A binder for this site has to suit two kinds of chemistry at once. The target, a DUF1844 domain-containing protein from a Marinimicrobia bacterium, presents helices in which aromatic and aliphatic side chains lie among acidic ones. Beside them runs a loop whose backbone offers hydrogen-bonding partners. The problem is to cover the greasy surfaces without leaving polar groups stranded.

The target sequence is MTLQSGLTEDQLFDQLISSIVHTAWLALGRMKHPHTGKVETNLKQAAITIDMLDMLYKRLDRSLKPEEDAYLSSLLGELKDTYEEEIRRQSSGNSSDAPEANA

The starting design, an 86-residue minibinder, is NRVPKRLQKSFVESQFYHLERYLRTSLRSELSPEDIKKLREFLAEKKEKLFDIVLSNEPGISTEELLDIQNEIIDEFRELVRKLLA

Predicted structure:
Amino acid sequence: MTLQSGLTEDQLFDQLISSIVHTAWLALGRMKHPHTGKVETNLKQAAITIDMLDMLYKRLDRSLKPEEDAYLSSLLGELKDTYEEEIRRQSSGNSSDAPEANA
Amino acid sequence: NRVPKRLQKSFVESQFYHLERYLRTSLRSELSPEDIKKLREFLAEKKEKLFDIVLSNEPGISTEELLDIQNEIIDEFRELVRKLLA
Repeated sequence: MTLQSGLTEDQLFDQLISSIVHTAWLALGRMKHPHTGKVETNLKQAAITIDMLDMLYKRLDRSLKPEEDAYLSSLLGELKDTYEEEIRRQSSGNSSDAPEANA
Repeated sequence: NRVPKRLQKSFVESQFYHLERYLRTSLRSELSPEDIKKLREFLAEKKEKLFDIVLSNEPGISTEELLDIQNEIIDEFRELVRKLLA
């Protein structure tokens, strides 16, 4: 029995990972914030959040069940790909032309 | 590769946990108990339907499809809140 939830250890693991992933998708601008209804991209927060998940994945290593290893690997891949896509999009949309090339 | 059904189900639970928390913490004092009940029933219905979608697909739906559905639910939830607060 847990202190407040009655959740199994597997359910607790899934909730921890899902919470981190939820934060990452919000920061990547792929989910709306429920309290504002807005997409609010924050790539510094996205990078930190994805790095936290990556660190957790690496530290858990052999402690992960095979299915957990597979899904974390897949999630990290998707999150990193999306981060790089968003970096490219912001570079195209937010960059001026060449940065003061005359200088 | 797609995230397994177990983990998509947990991700859905995480979204609805945050919506229920928003309802309980921010909206409870602004709405009647009757309106709070309507919002809880809305969330329960949408959660059940999204679980059905996730569970009916192997290994689950794509991440993009899941996110699109979740964003649509947020839009609908926000619209219902707006109408109840009006």

All structures here are computed, and so is every verdict on whether a mutation strengthens, weakens or maintains binding; nothing is measured.

The binder meets the target with its first and third helices. The first lies along target residues Asp14, Ser18, His22 and Tyr71, while the third crosses target Trp25 and the loop from Arg30 to Gly37. Mutations always refer to the binder. Each mutant is made from, and compared with, the best design so far, called the incumbent.

Q: What does Asn71Val, in the third helix, do to the starting design?

A: It is expected to reduce affinity sharply. The asparagine hydrogen-bonds to the backbone of target Arg30 and Lys32 and rests against Met31 and Lys32. Valine keeps only the contact with Lys32. Its side chain cannot hydrogen-bond, so it probably leaves the loop's backbone without a partner, and new packing by binder Gln15 and Tyr22 does not compensate. The starting design remains the incumbent.

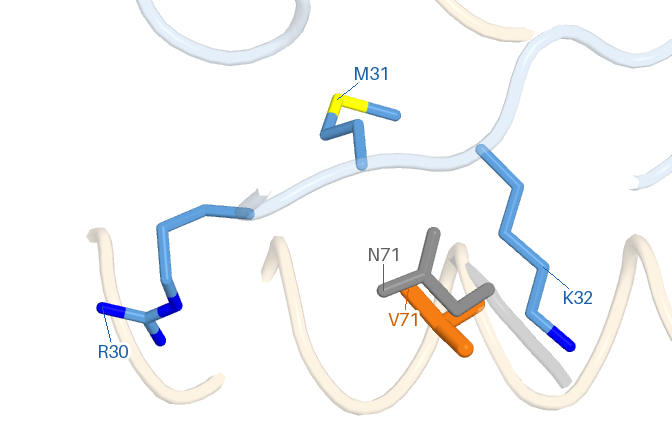
Asn71Val with target Arg30, Met31 and Lys32, showing the old side chain in gray, the new one in orange and the target's residues in blue. In every panel, a dashed line is a polar contact in that particular model; the text counts only contacts that most of the models share.

Q: How does the neighboring mutation Gln70Ile fare?

A: This mutant is expected to enhance affinity, and it becomes the incumbent. Both side chains only graze target Met31, so the local contacts explain little, though a hydrocarbon may suit the edge of a methionine better than an amide does. Elsewhere, binder Gln15 gains a hydrogen bond to target His22 and binder Phe11 settles against target Ser18, while binder Thr63 stops packing against target Glu78.

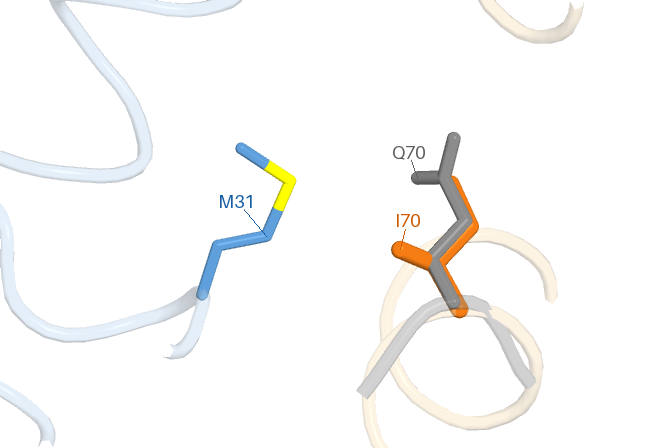
Gln70Ile beside target Met31.

Q: What happens with Pro4Met/Phe11Asn/Asn71Asp?

A: The combination is expected to reduce affinity greatly, and it is dropped. No reliable bound arrangement emerges, so only the old contacts can be read. Binder Pro4 lies against target Glu67 and Tyr71, and binder Phe11 covers target Ser18, Val21, His22, Trp25 and Met31. A small, polar asparagine would cover that patch poorly, and aspartate at position 71 could not donate hydrogen bonds to the loop. Either could be costly, but no single mutation can be blamed.

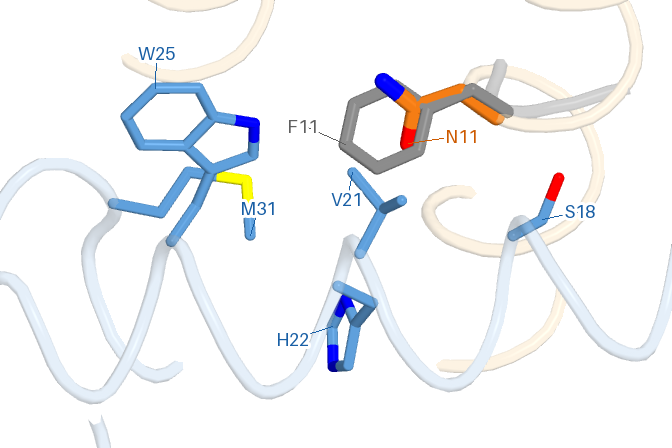
Phe11Asn, with the mutant laid onto the earlier design's pose, among target Ser18, Val21, His22, Trp25 and Met31.

Q: And Val3Ala/Leu7Ile/Arg78His, which alters both contacting helices?

A: Together these are expected to enhance affinity, and all three are carried forward. In the first helix, position 3 moves from target Tyr71 to Glu67 and Glu68, and position 7 keeps Tyr71 while giving up Phe13 and Asp14. In the third, arginine hydrogen-bonds to the backbone of target Pro34, His35 and Thr36; histidine keeps the bond to Pro34 and nestles against His35, Thr36 and Gly37. The compact ring may fit the loop well, but the credit belongs to the set.

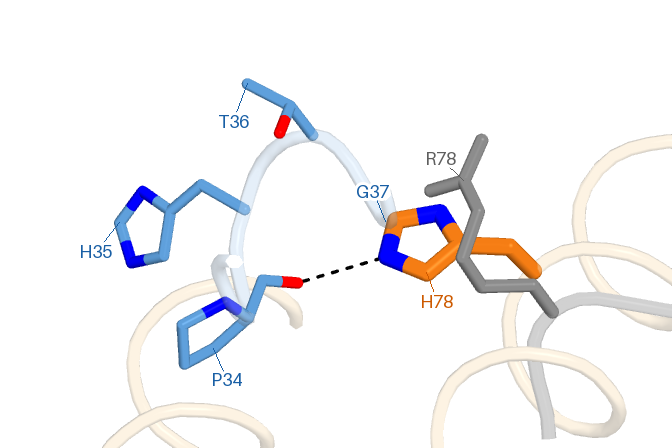
Arg78His with target Pro34, His35, Thr36 and Gly37.

Q: What is the effect of Ser14Val, midway along the first helix?

A: Affinity is expected to stay about the same, so the incumbent stands. Serine merely brushes target Ser18, whereas valine packs against both Ser18 and His22. Binder Phe11 also reaches target Trp25, while binder Arg6 loses a salt bridge to target Asp10. The extra contact brings no clear gain, perhaps because these polar neighbors offer little reward for hydrocarbon.

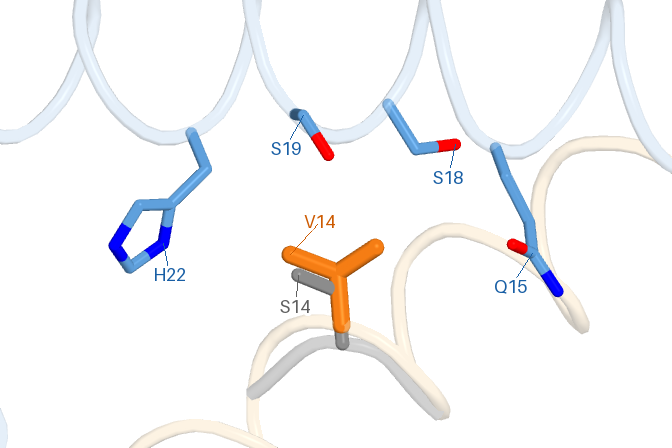
Ser14Val near target Gln15, Ser18, Ser19 and His22.

Q: Where does Pro4Gln/Leu67Ile leave the design?

A: The pair is expected to enhance affinity, giving a new incumbent. Neither position changes partners: residue 4 stays on target Tyr71, and residue 67 on target Trp25 and Met31. Elsewhere, binder Asn1 gains a hydrogen bond to the backbone of target Glu67 and binder Ile7 reaches target Ile17, though some other contacts lapse. Replacing proline may let the start of the helix settle differently, or isoleucine may fit its hydrophobic partners better; this mutant cannot separate the two.

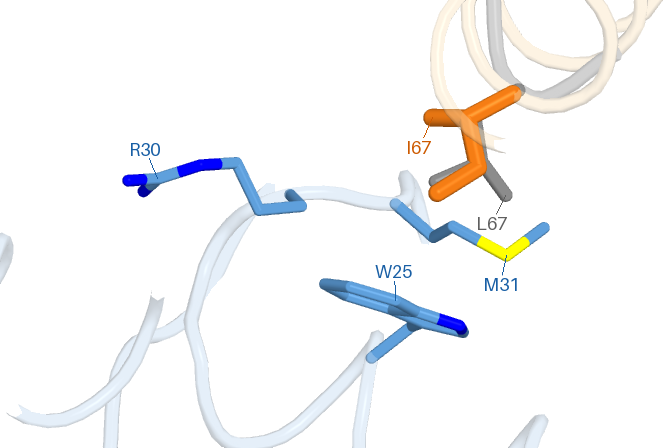
Leu67Ile with target Trp25, Arg30 and Met31.

Q: What follows from Arg2His/Gln15Ala in the first helix?

A: The pair is expected to preserve affinity and is not kept. Neither residue at position 2 holds a steady contact with the target. At position 15, alanine gives up glutamine's hydrogen bond to target His22, and the backbone of binder Ile7 and Phe11 loses its bonds to target Ser18. However, binder Ser14 now bonds to His22 and Phe11 reaches target Trp25, which may balance the losses.

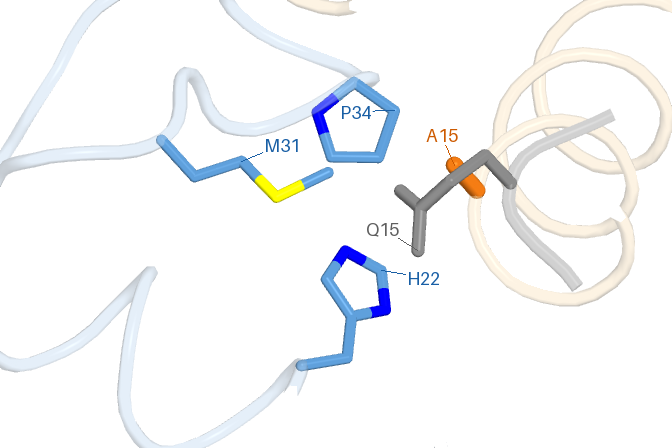
Gln15Ala with target His22, Met31 and Pro34.

Q: How about Gln15Ala/Arg28Ser/Ile74Val?

A: Little change in affinity is expected, and the incumbent stays. Binder Ser14 again takes over the hydrogen bond to target His22. Position 28, in the first helix, has no lasting contact with the target as arginine or serine. In the third helix, valine at 74 leans on target Lys32 as isoleucine does, so the extra carbon seems dispensable.

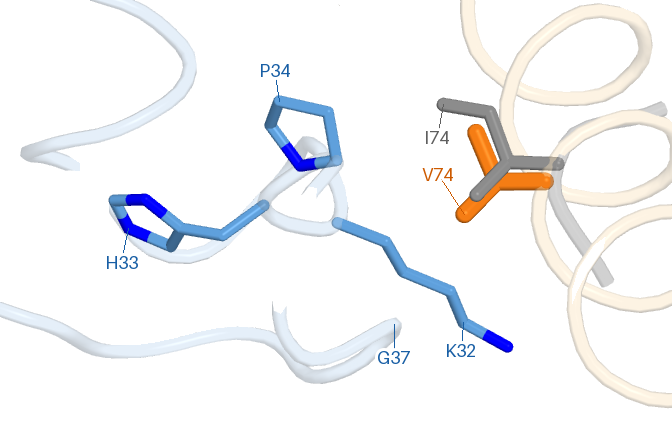
Ile74Val near target Lys32, His33, Pro34 and Gly37.

Q: What comes of Glu20Arg/Glu41Thr/Ile74Val?

A: This mutant is expected to leave affinity essentially unchanged, and it is set aside. It reverses a charge in the first helix and removes one in the second, but neither position engages the target steadily before or after, which probably explains the indifference. Binder Val74 maintains the contact with target Lys32.

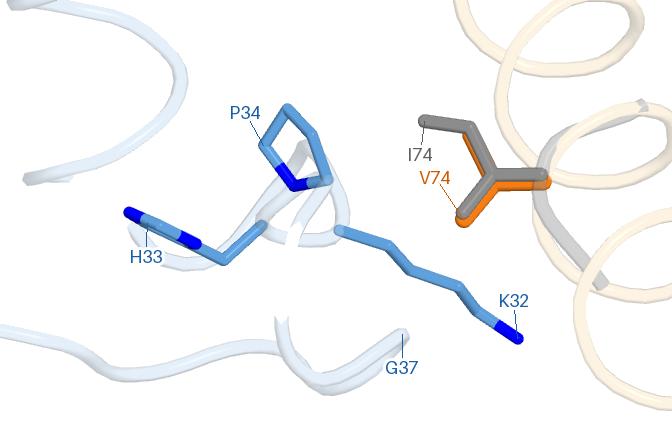
Ile74Val alongside target Lys32, His33, Pro34 and Gly37.

Q: What if the first two residues change, in Asn1His/Arg2His/Ile74Val?

A: Affinity is expected to hold level, so none of these is adopted. Histidine at position 1 loses asparagine's hydrogen bond to the backbone of target Glu67 and scarcely meets that residue. Position 2 stays unengaged, Val74 still lies on target Lys32, and binder His78 adds contact with target His35. Chain ends are often mobile, so the lost bond may be worth little.

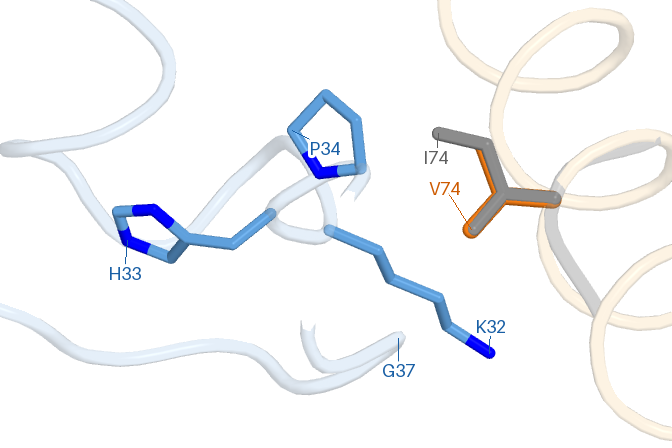
Ile74Val with the target loop residues Lys32, His33, Pro34 and Gly37.

Q: What does Gln15Ala do by itself?

A: It is expected to preserve affinity, and the incumbent keeps its glutamine. Alanine only skims target His22 and Met31, yet binder Ser14 bonds to His22 and binder Phe11 gains target Trp25. With no other mutation present, this rearrangement can be traced to position 15. It suggests that His22 can take its polar partner from either position.

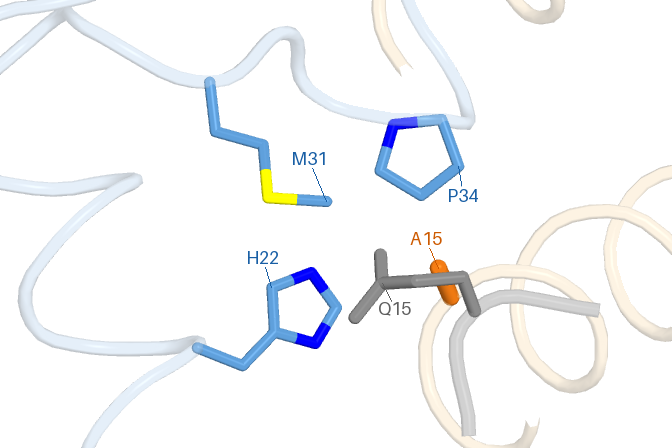
Gln15Ala beside target His22, Met31 and Pro34.

Q: How does the first helix respond to Ser10Ala?

A: No real shift in affinity is expected, and the serine is retained. It hydrogen-bonds to target Ser18 and to the backbone of target Asp14, whereas alanine simply packs against Asp14. Alanine's strong preference for helices may repay the loss, or the bonds may be little better than those water would supply.

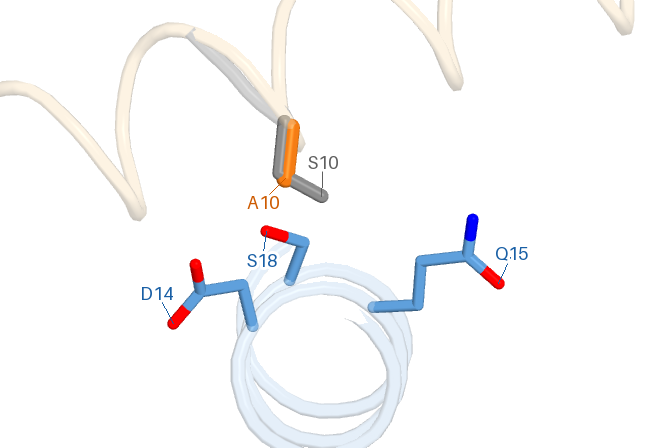
Ser10Ala with target Asp14, Gln15 and Ser18.

Q: What is the result of Arg2His/Gln15Ala/Glu41Thr?

A: Expected affinity is much as before, so the incumbent remains. The backbone of binder His2 now bonds to target Glu67, while binder Asn1 stops packing there. Position 41 still has no steady target partner. Ala15 brings the familiar exchange, with binder Ser14 bonding to target His22 and backbone bonds to target Ser18 lapsing. The gains and losses appear to cancel.

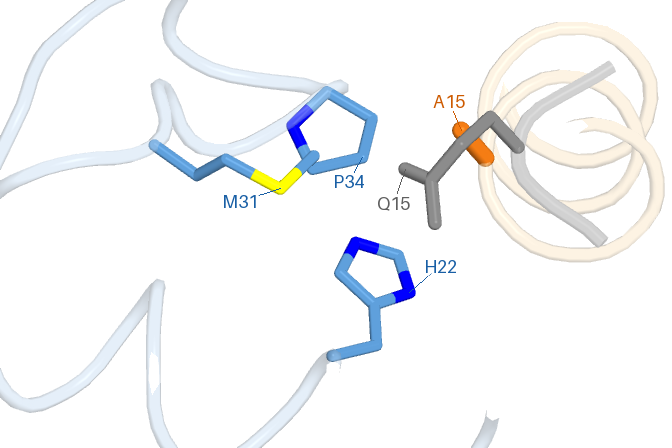
Gln15Ala near target His22, Met31 and Pro34.

Q: And Arg2His alone?

A: This too is expected to preserve affinity, and it is not carried forward. Arginine has no steady partner, histidine just brushes target Glu67, and binder Asn1 loses its hold on that residue. Even beside an acidic part of the target, the positive charge at position 2 seems to contribute little.

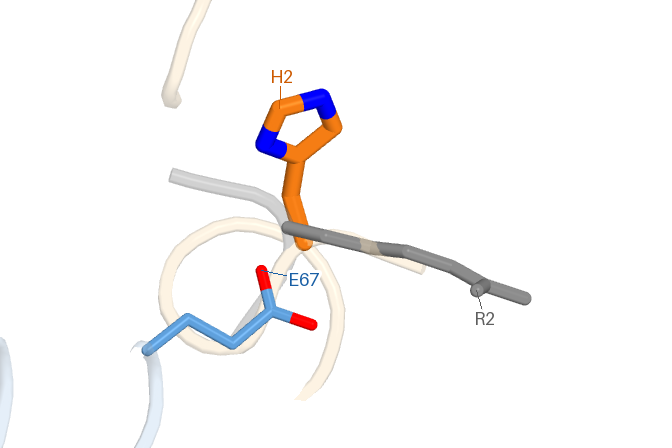
Arg2His beside target Glu67.

Q: How does Ser14Val behave now that the incumbent carries Gln4 and Ile67?

A: Once more, affinity is expected to stay about level, and the incumbent stands. Serine has no steady target contact here, while valine packs against target Ser18 and His22. Binder Phe11 gains target Trp25, and binder His18 meets His22. The position has room for a larger side chain, but the added contacts do not explain why no benefit follows.

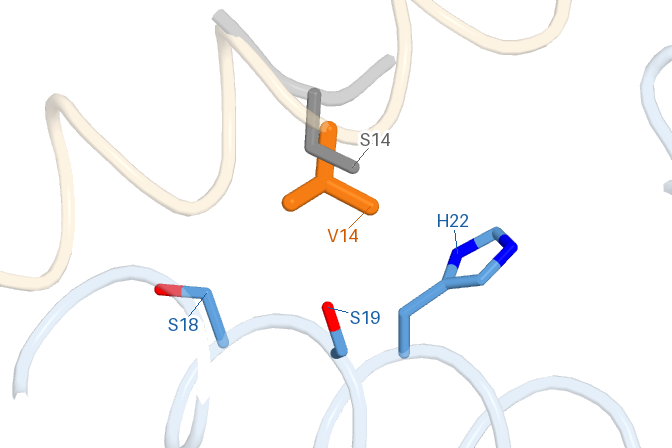
Ser14Val with target Ser18, Ser19 and His22.

Q: What does Arg2His/Ile74Val yield?

A: The pair is expected to make little difference to affinity and is not kept. The backbone of binder His2 bonds to target Glu67 as binder Asn1 lets go, and binder Ile7 loses its backbone bond to target Ser18. Val74 keeps target Lys32. The tip of the binder appears able to swap contacts at little cost.

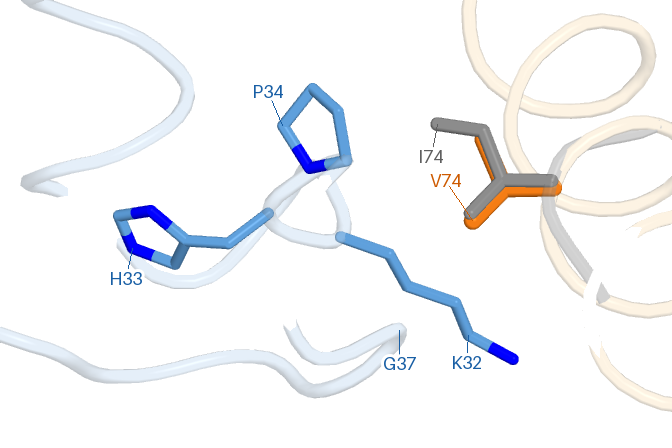
Ile74Val next to target Lys32, His33, Pro34 and Gly37.

The best design overall is therefore the incumbent carrying Val3Ala/Pro4Gln/Leu7Ile/Leu67Ile/Gln70Ile/Arg78His. Its modelled interface is confident, and it is expected to enhance affinity greatly over the start.

Its sequence is NRAQKRIQKSFVESQFYHLERYLRTSLRSELSPEDIKKLREFLAEKKEKLFDIVLSNEPGISTEELIDIINEIIDEFHELVRKLLA

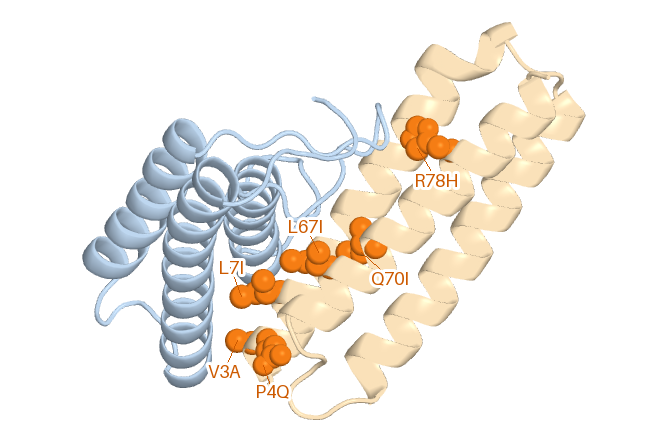
The whole final complex, with the target in pale blue, the binder in pale orange and the side chains that differ from the start as orange spheres.

For this target, the predictions favor a hydrophobic center flanked by well-placed polar groups. In the best model, binder Phe11 supplies a large ring against target Val21, His22 and Met31. Binder Ile67 covers target Trp25 and Met31, Ile70 sits at the edge of Met31, and Ile7 meets target Ile17 and Tyr71. Of these, only Ile70 shows a predicted benefit in isolation.

Along the target's loop, the predictions favor a side chain at binder position 71 that can hydrogen-bond to the backbone, as asparagine does, with histidine at 78 bonding further along. The model also pairs binder Asp75 with target Lys32, and binder Arg6 with target Asp14 and Glu68, although neither salt bridge is tested by mutation.

Binder positions 1, 2, 10, 14, 15 and 74 tolerate the replacements tried, as do the non-contacting 20, 28 and 41, without predicted gain. What the predictions disfavor is trading the amide of Asn71 for a hydrophobic side chain like valine, or combining polar replacement of Phe11 with an acid at 71 and methionine at 4.